Biochemist: This site on an SRPBCC family protein from the Terrabacteria group mixes methionines and phenylalanines with charged loops. How does a binder cover the greasy side chains while accommodating the charges?

The target is: MRYTLEIIINLPRARVIELFDSFENLEKWQEGLISHEHLSGEPGQPGAKTKLLYDMGKRRVEMIETIITRDLPDEFSGTYDAKGVHNIVRNYFHDQGDTTRWVLDSDFRFHGMMRLMSLFTPSSMFKKQTRQTMEAFKQFAEGA

The starting 63-residue minibinder is: SEKEELISILRRIKRFLRKLIGSGTEEQRAETNSLIIDLIIFLQFQLGLSNETFDDLVKEVVS

A model of the two together, with the target as the first chain:
Amino acid sequence: MRYTLEIIINLPRARVIELFDSFENLEKWQEGLISHEHLSGEPGQPGAKTKLLYDMGKRRVEMIETIITRDLPDEFSGTYDAKGVHNIVRNYFHDQGDTTRWVLDSDFRFHGMMRLMSLFTPSSMFKKQTRQTMEAFKQFAEGA
Amino acid sequence: SEKEELISILRRIKRFLRKLIGSGTEEQRAETNSLIIDLIIFLQFQLGLSNETFDDLVKEVVS
Repeated sequence: MRYTLEIIINLPRARVIELFDSFENLEKWQEGLISHEHLSGEPGQPGAKTKLLYDMGKRRVEMIETIITRDLPDEFSGTYDAKGVHNIVRNYFHDQGDTTRWVLDSDFRFHGMMRLMSLFTPSSMFKKQTRQTMEAFKQFAEGA
Repeated sequence: SEKEELISILRRIKRFLRKLIGSGTEEQRAETNSLIIDLIIFLQFQLGLSNETFDDLVKEVVS
């Protein structure tokens, strides 16, 4: 399951990157994220693994981020792993002077029972939620 | 609605799991329900579903 999204952030690229490249800021704008814990590798560098903990109210969800590419200000990419789910996310930031065009490429790879779910679930549901997450960062960044 | 669509999807998945695992024993039925709950947890996280929607999905599909 693969899709691409883009949005325009009404800030210069350097400012967008400063706000985006921060786990402390991620906890401020990404709904439900309550903690991050470095697990292995050099922090902030390719191969670094971080445990992300989300509070869903009645339950908590863990996700492991592994950094693939840190080529800022042009690209930041990682993988996000949970039970039966491997999500490859590539973020590209295009300098447009006073604005930034953020392009997000998401590739979900499902295993086991999650693969069965993927056969019946339209990608538009996942794409819609990814867009809402991108809009949340935009709102945070433009208000910061 | 997104909730009604998800109920329909999850019911189709449940039917396939019952065929794959079998449904003649309590252990088989419990295994299917556990897997459906795992799917609903994932969908709640990934799609940003409310706790009310989560509860409705469990009620309509698991119970």

Structural biologist: Its first two helices meet mostly nonpolar surface, and its third meets a basic loop. All structures and binding effects here are computed, not measured.

Biochemist: What does E2I+L35M do to the binder?

Structural biologist: Binder E2 grazes target M125 and K128, while L35 rests on target M113. Predicted binding is essentially unchanged, so the starting design stays. I2 settles against target M125, and M35 keeps the leucine's partner.

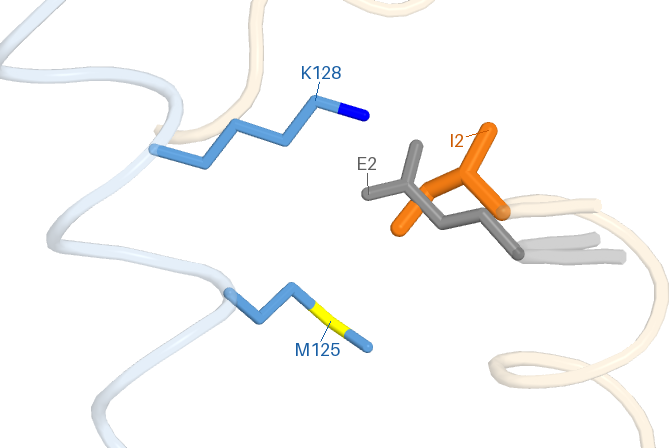
E2I near target M125 and K128, with the old side chain gray, the new orange and target residues blue. These views use one predicted model apiece and draw its polar contacts as dashes; the text goes by what most predictions agree on, which may be fewer bonds.

Biochemist: And F42I+L47V, in helix 2?

Structural biologist: F42 contacts target V85, F110, M114, M117 and F126; L47 meets target M125 and F126. The prediction is neutral, and neither substitution is kept. I42 reaches only target K83 and M114, while V47 retains both partners. New helix 1 contacts may compensate.

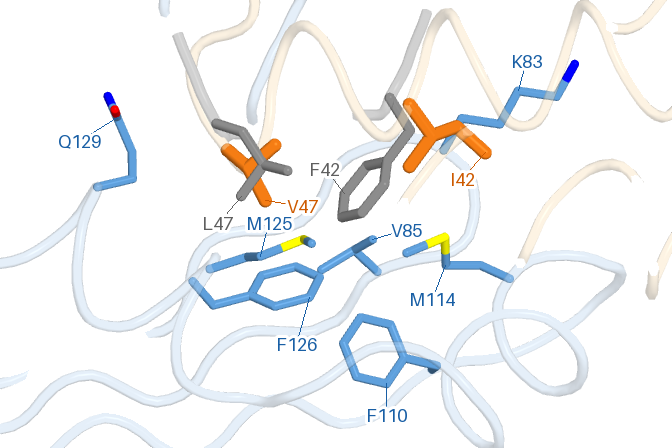
F42I+L47V among target K83, V85, F110, M114, M125 and F126.

Biochemist: What about L35Q+G48N?

Structural biologist: L35 lies against target M113, and loop residue G48 skims target Q129. This mutant is expected to help and becomes the current lead. Q35 preserves the packing, while N48 hydrogen-bonds to target E31. That bond is a plausible reason, though neither substitution is isolated.

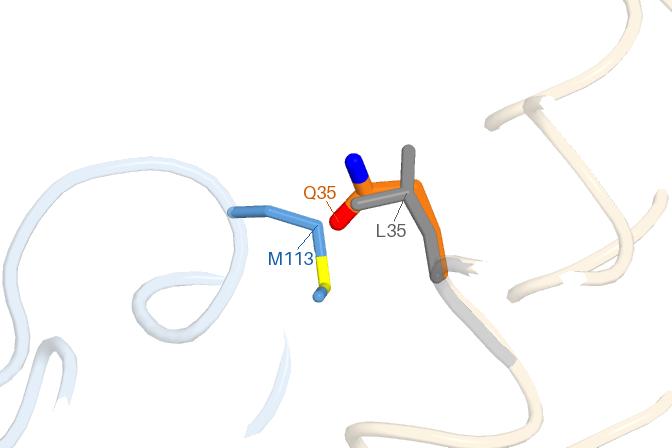
L35Q beside target M113.

Biochemist: How does Q35K+Q46Y compare with that?

Structural biologist: Q35 touches target M113, and Q46 target F108 and F126. No real change is predicted, so the current lead stands. Those contacts persist, and Y46 adds target V85, suggesting room for a ring without evident benefit.

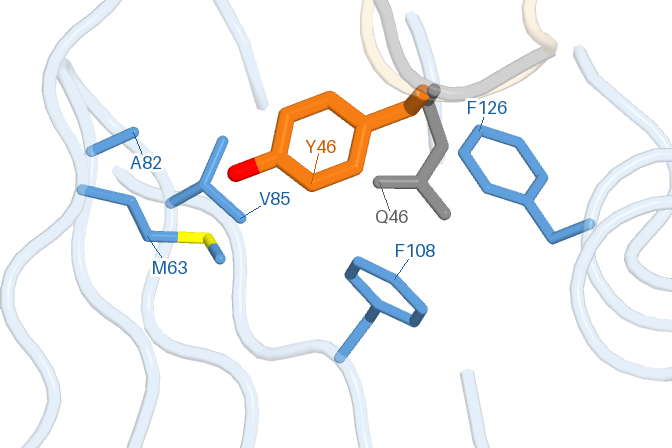
Q46Y near target V85, F108 and F126.

Biochemist: What happens with I9V+I13F, in helix 1?

Structural biologist: I9 meets target F120 and T121; I13 meets target L116 and F120. The predicted loss is large. V9 gives up target T121, and although F13 adds target M113 and M117, binder L17, L39 and L43 each lose a contact. The bulky ring may disrupt neighboring packing.

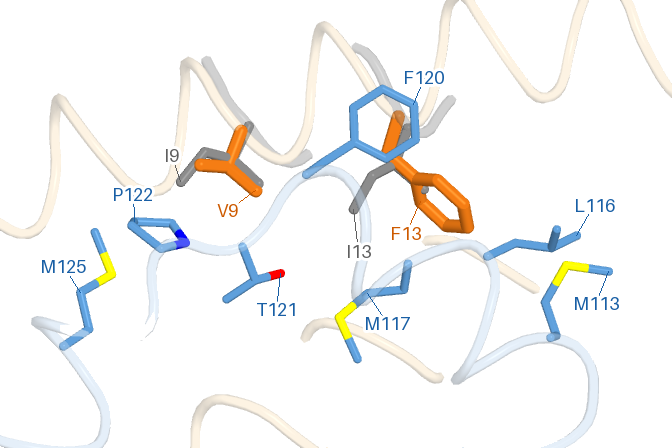
I9V+I13F facing target M113, L116, M117, F120 and T121.

Biochemist: And F45L+F54M?

Structural biologist: F45 nestles among target Y54, M56, V61 and M63, while binder F54 leans on target R59. The pair is expected to hurt. L45 misses target V61, and M54 hardly reaches the arginine. Broad rings probably cover these surfaces better.

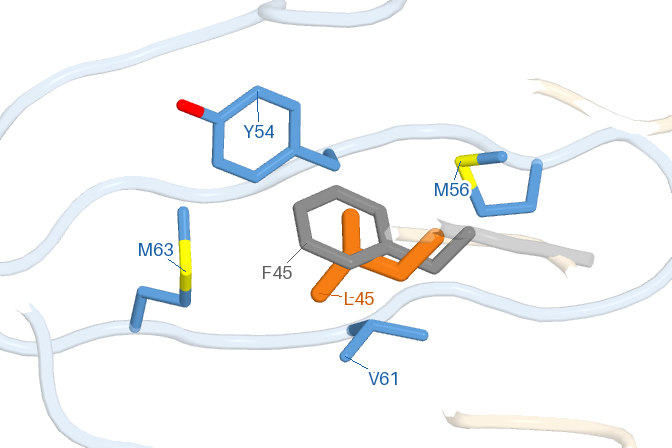
F45L among target Y54, M56, V61 and M63.

Biochemist: What comes of Q35R+I41P?

Structural biologist: Q35 and I41 sit against target M113 and R59, respectively. A loss is predicted. Both contacts survive, but binder D38 loses its salt bridge to target K83. Proline lacks a backbone hydrogen-bond donor and may distort helix 2.

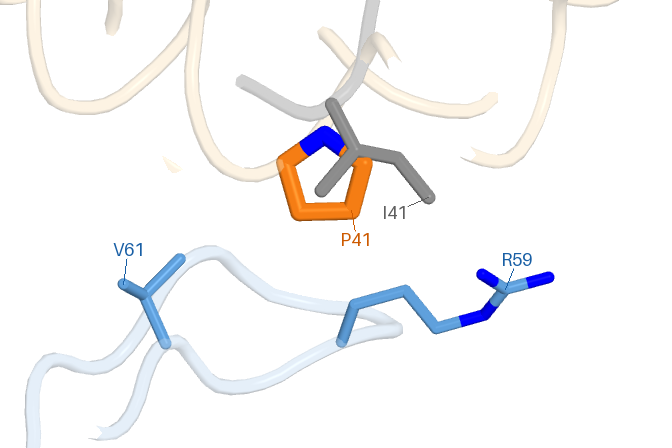
I41P beside target R59 and V61.

Biochemist: How about E5D+Q46G?

Structural biologist: E5 brushes target P122 and M125, and Q46 lies on target F108 and F126. This is expected to hurt. D5 contacts target M125, but G46 gives up the packing against both rings. Glycine likely leaves a gap and may loosen the helix.

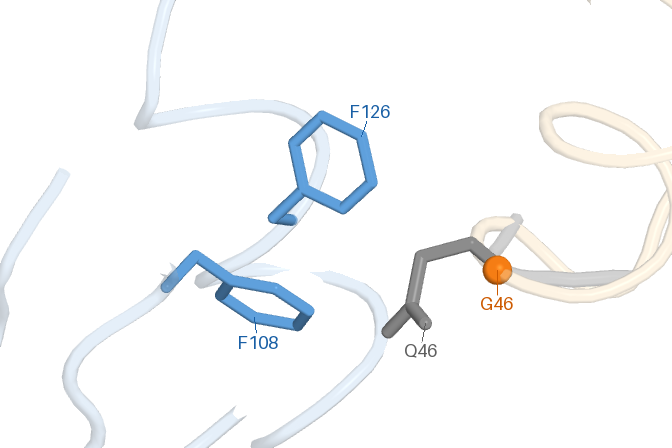
Q46G beside target F108 and F126.

Biochemist: What does L17F+Q44R do?

Structural biologist: L17 touches target M113 and L116; Q44 contacts target M56 and hydrogen-bonds to target R59. It brings a large predicted loss. F17 keeps both partners, but R44 bonds to the target's M56 backbone instead, and binder F54 loses target R59. Placing another arginine by this basic loop may disturb it.

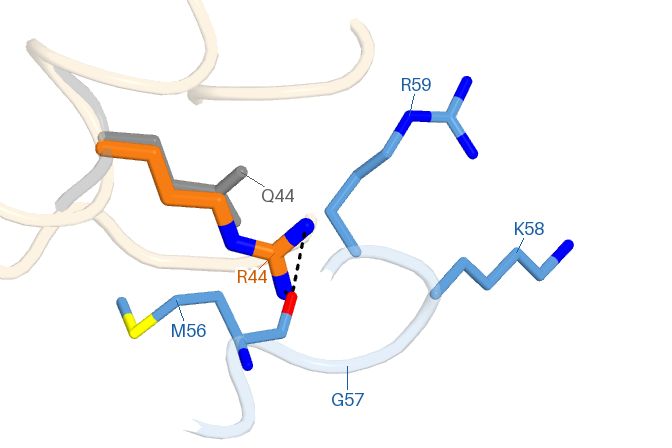
Q44R by target M56, G57, K58 and R59.

Biochemist: And I13K+F16N?

Structural biologist: Both original residues rest on target L116 and F120. The mutant is expected to hurt badly. It cannot be placed reliably, so its contacts are unknown. Burying a charge and an amide against this greasy patch would presumably be costly.

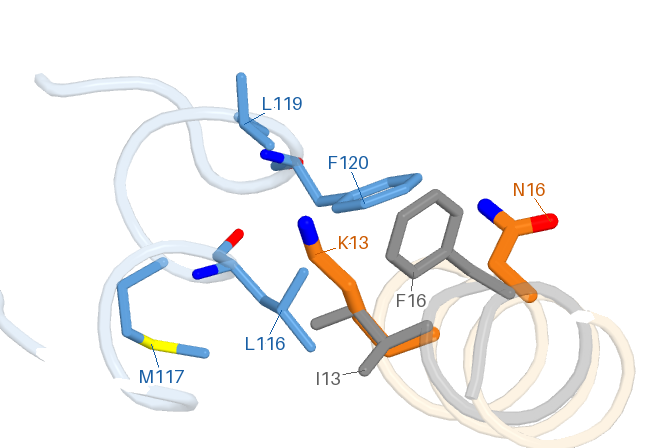
I13K+F16N laid onto the earlier design's pose, near target L116, M117 and F120.

Biochemist: What about Q35M+L47A?

Structural biologist: Q35 meets target M113, and L47 spans target M125 and F126. A large loss is predicted. M35 holds its contact, but A47 scarcely reaches the target, and binder L43 loses packing too. Since methionine at 35 and valine at 47 appear in neutral mutants, alanine is probably too small.

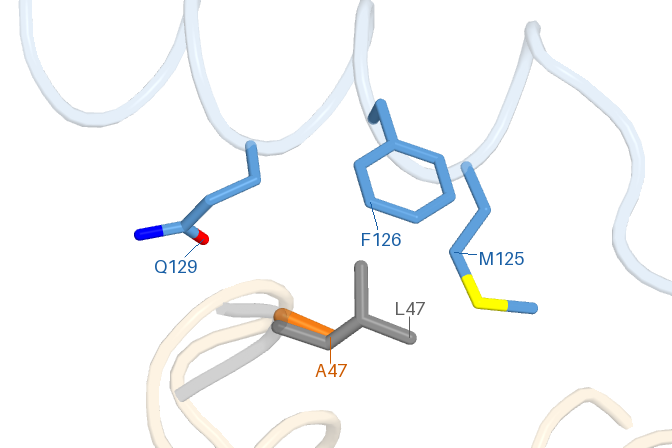
L47A near target M125, F126 and Q129.

Biochemist: How does F45M+N48Y fare?

Structural biologist: F45 covers target Y54, M56, V61 and M63; N48 bonds to target E31. The result is a predicted loss. Y48 bonds to that glutamate's backbone and touches target Q129, while M45 loses target Y54 and M56. Either the thinner packing or the altered bond could be responsible.

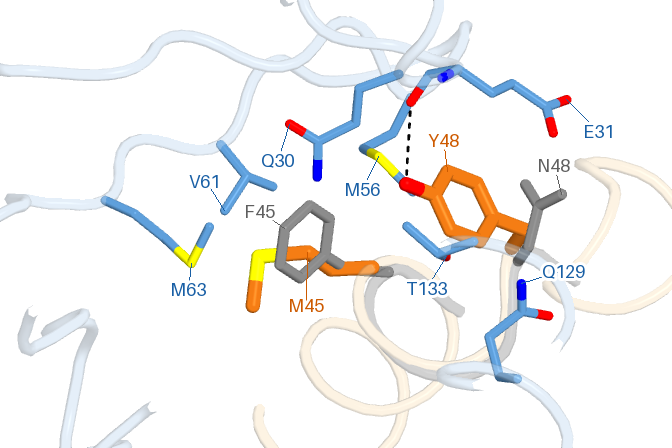
F45M+N48Y with target E31, M56, V61, M63 and Q129.

Biochemist: And R12F+F54V?

Structural biologist: R12 lies along target F120, and F54 along target R59. Together they are expected to hurt. F12 keeps its partner, but V54 has no lasting contact, and helix 1's packing shifts toward target M117. Losing the ring against the arginine may matter, as may that shift.

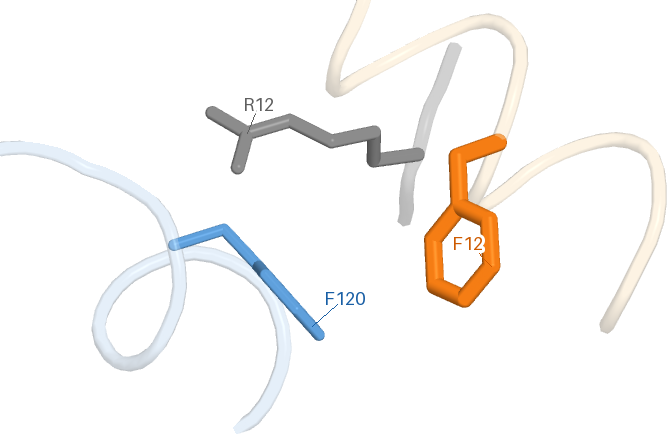
R12F beside target F120.

Biochemist: What follows from F16I+L39Q?

Structural biologist: F16 contacts target L116 and F120, and L39 target M114 and M117. Expected binding stays about level, leaving the current lead in place. Both replacements keep those partners, and Q39 hydrogen-bonds to the target's M113 backbone, perhaps offsetting the cost of burying an amide.

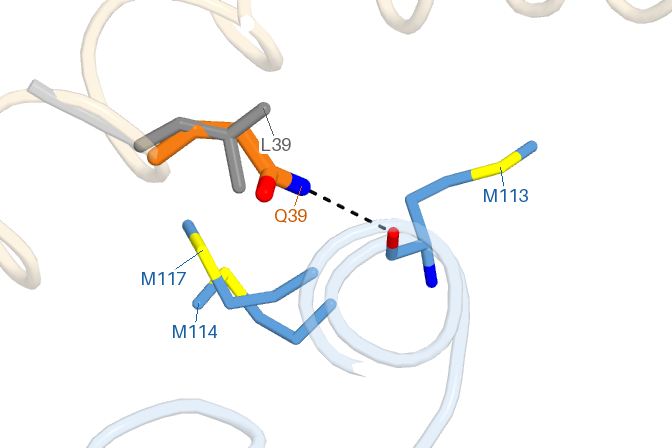
L39Q near target M113, M114 and M117.

Biochemist: How about L39Y+N51D?

Structural biologist: L39 sits on target M114 and M117, and N51 on target K58. A gain is predicted, making this the current lead. Y39 keeps both methionines, adds target S118 and hydrogen-bonds to target T121. D51 touches target G57 and K58, bonds to the latter's backbone and forms a salt bridge with target R59. Tyrosine's reach and aspartate's complementary charge may both contribute.

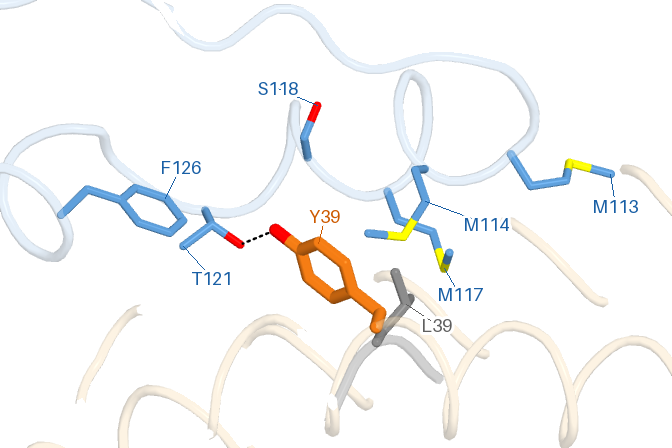
L39Y among target M114, M117, S118 and T121.

Biochemist: And L47R+D51S?

Structural biologist: L47 covers target M125 and F126, while D51 engages target G57, K58 and R59. This is expected to hurt greatly. R47 bonds to the target's M125 backbone but loses target F126 and approaches target K128. S51 bonds to the target's M56 backbone, without a salt bridge. Charge repulsion, lost packing and lost charge pairing probably combine.

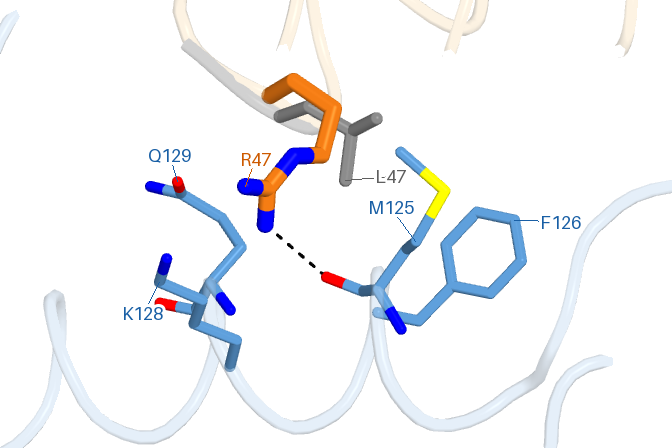
L47R near target M125, F126 and K128.

Biochemist: Which design comes out best?

Structural biologist: The one carrying L35Q+L39Y+G48N+N51D, with a confidently modelled interface and a large predicted gain over the start.

Its sequence is: SEKEELISILRRIKRFLRKLIGSGTEEQRAETNSQIIDYIIFLQFQLNLSDETFDDLVKEVVS

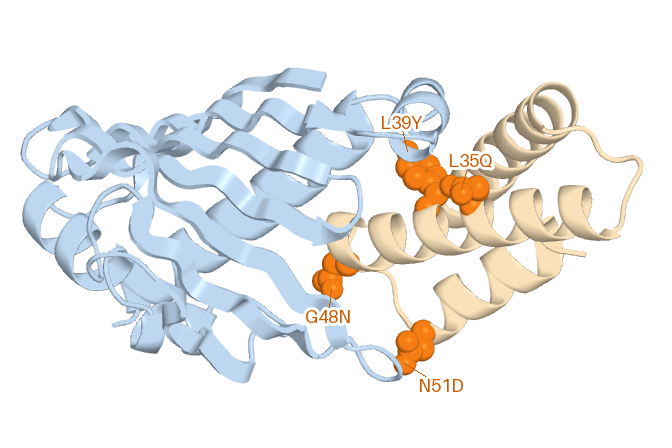
The final complex, with the target pale blue, the binder pale orange and side chains that differ from the start as orange spheres.

Biochemist: So what does this target want?

Structural biologist: The predictions favor a fitted nonpolar core with matched polar partners, though paired substitutions leave individual roles inferred. On the binder, that means isoleucines at 9 and 13 and a hydrophobe at 16 around target F120, rings at 45 and 54, glutamine or tyrosine at 46, and leucine or valine at 47. Position 42 appears to accept isoleucine as well as phenylalanine, and 35 seems permissive.

The favored polar pairs, binder first, are D38 with K83, Y39 with T121, N48 with E31, and both Q44 and D51 with R59.

The predictions argue against polar residues at 13 and 16 together, extra bulk at 13, proline or glycine within helix 2, alanine at 47, and positive charge at 44 or 47, where the target has basic residues of its own.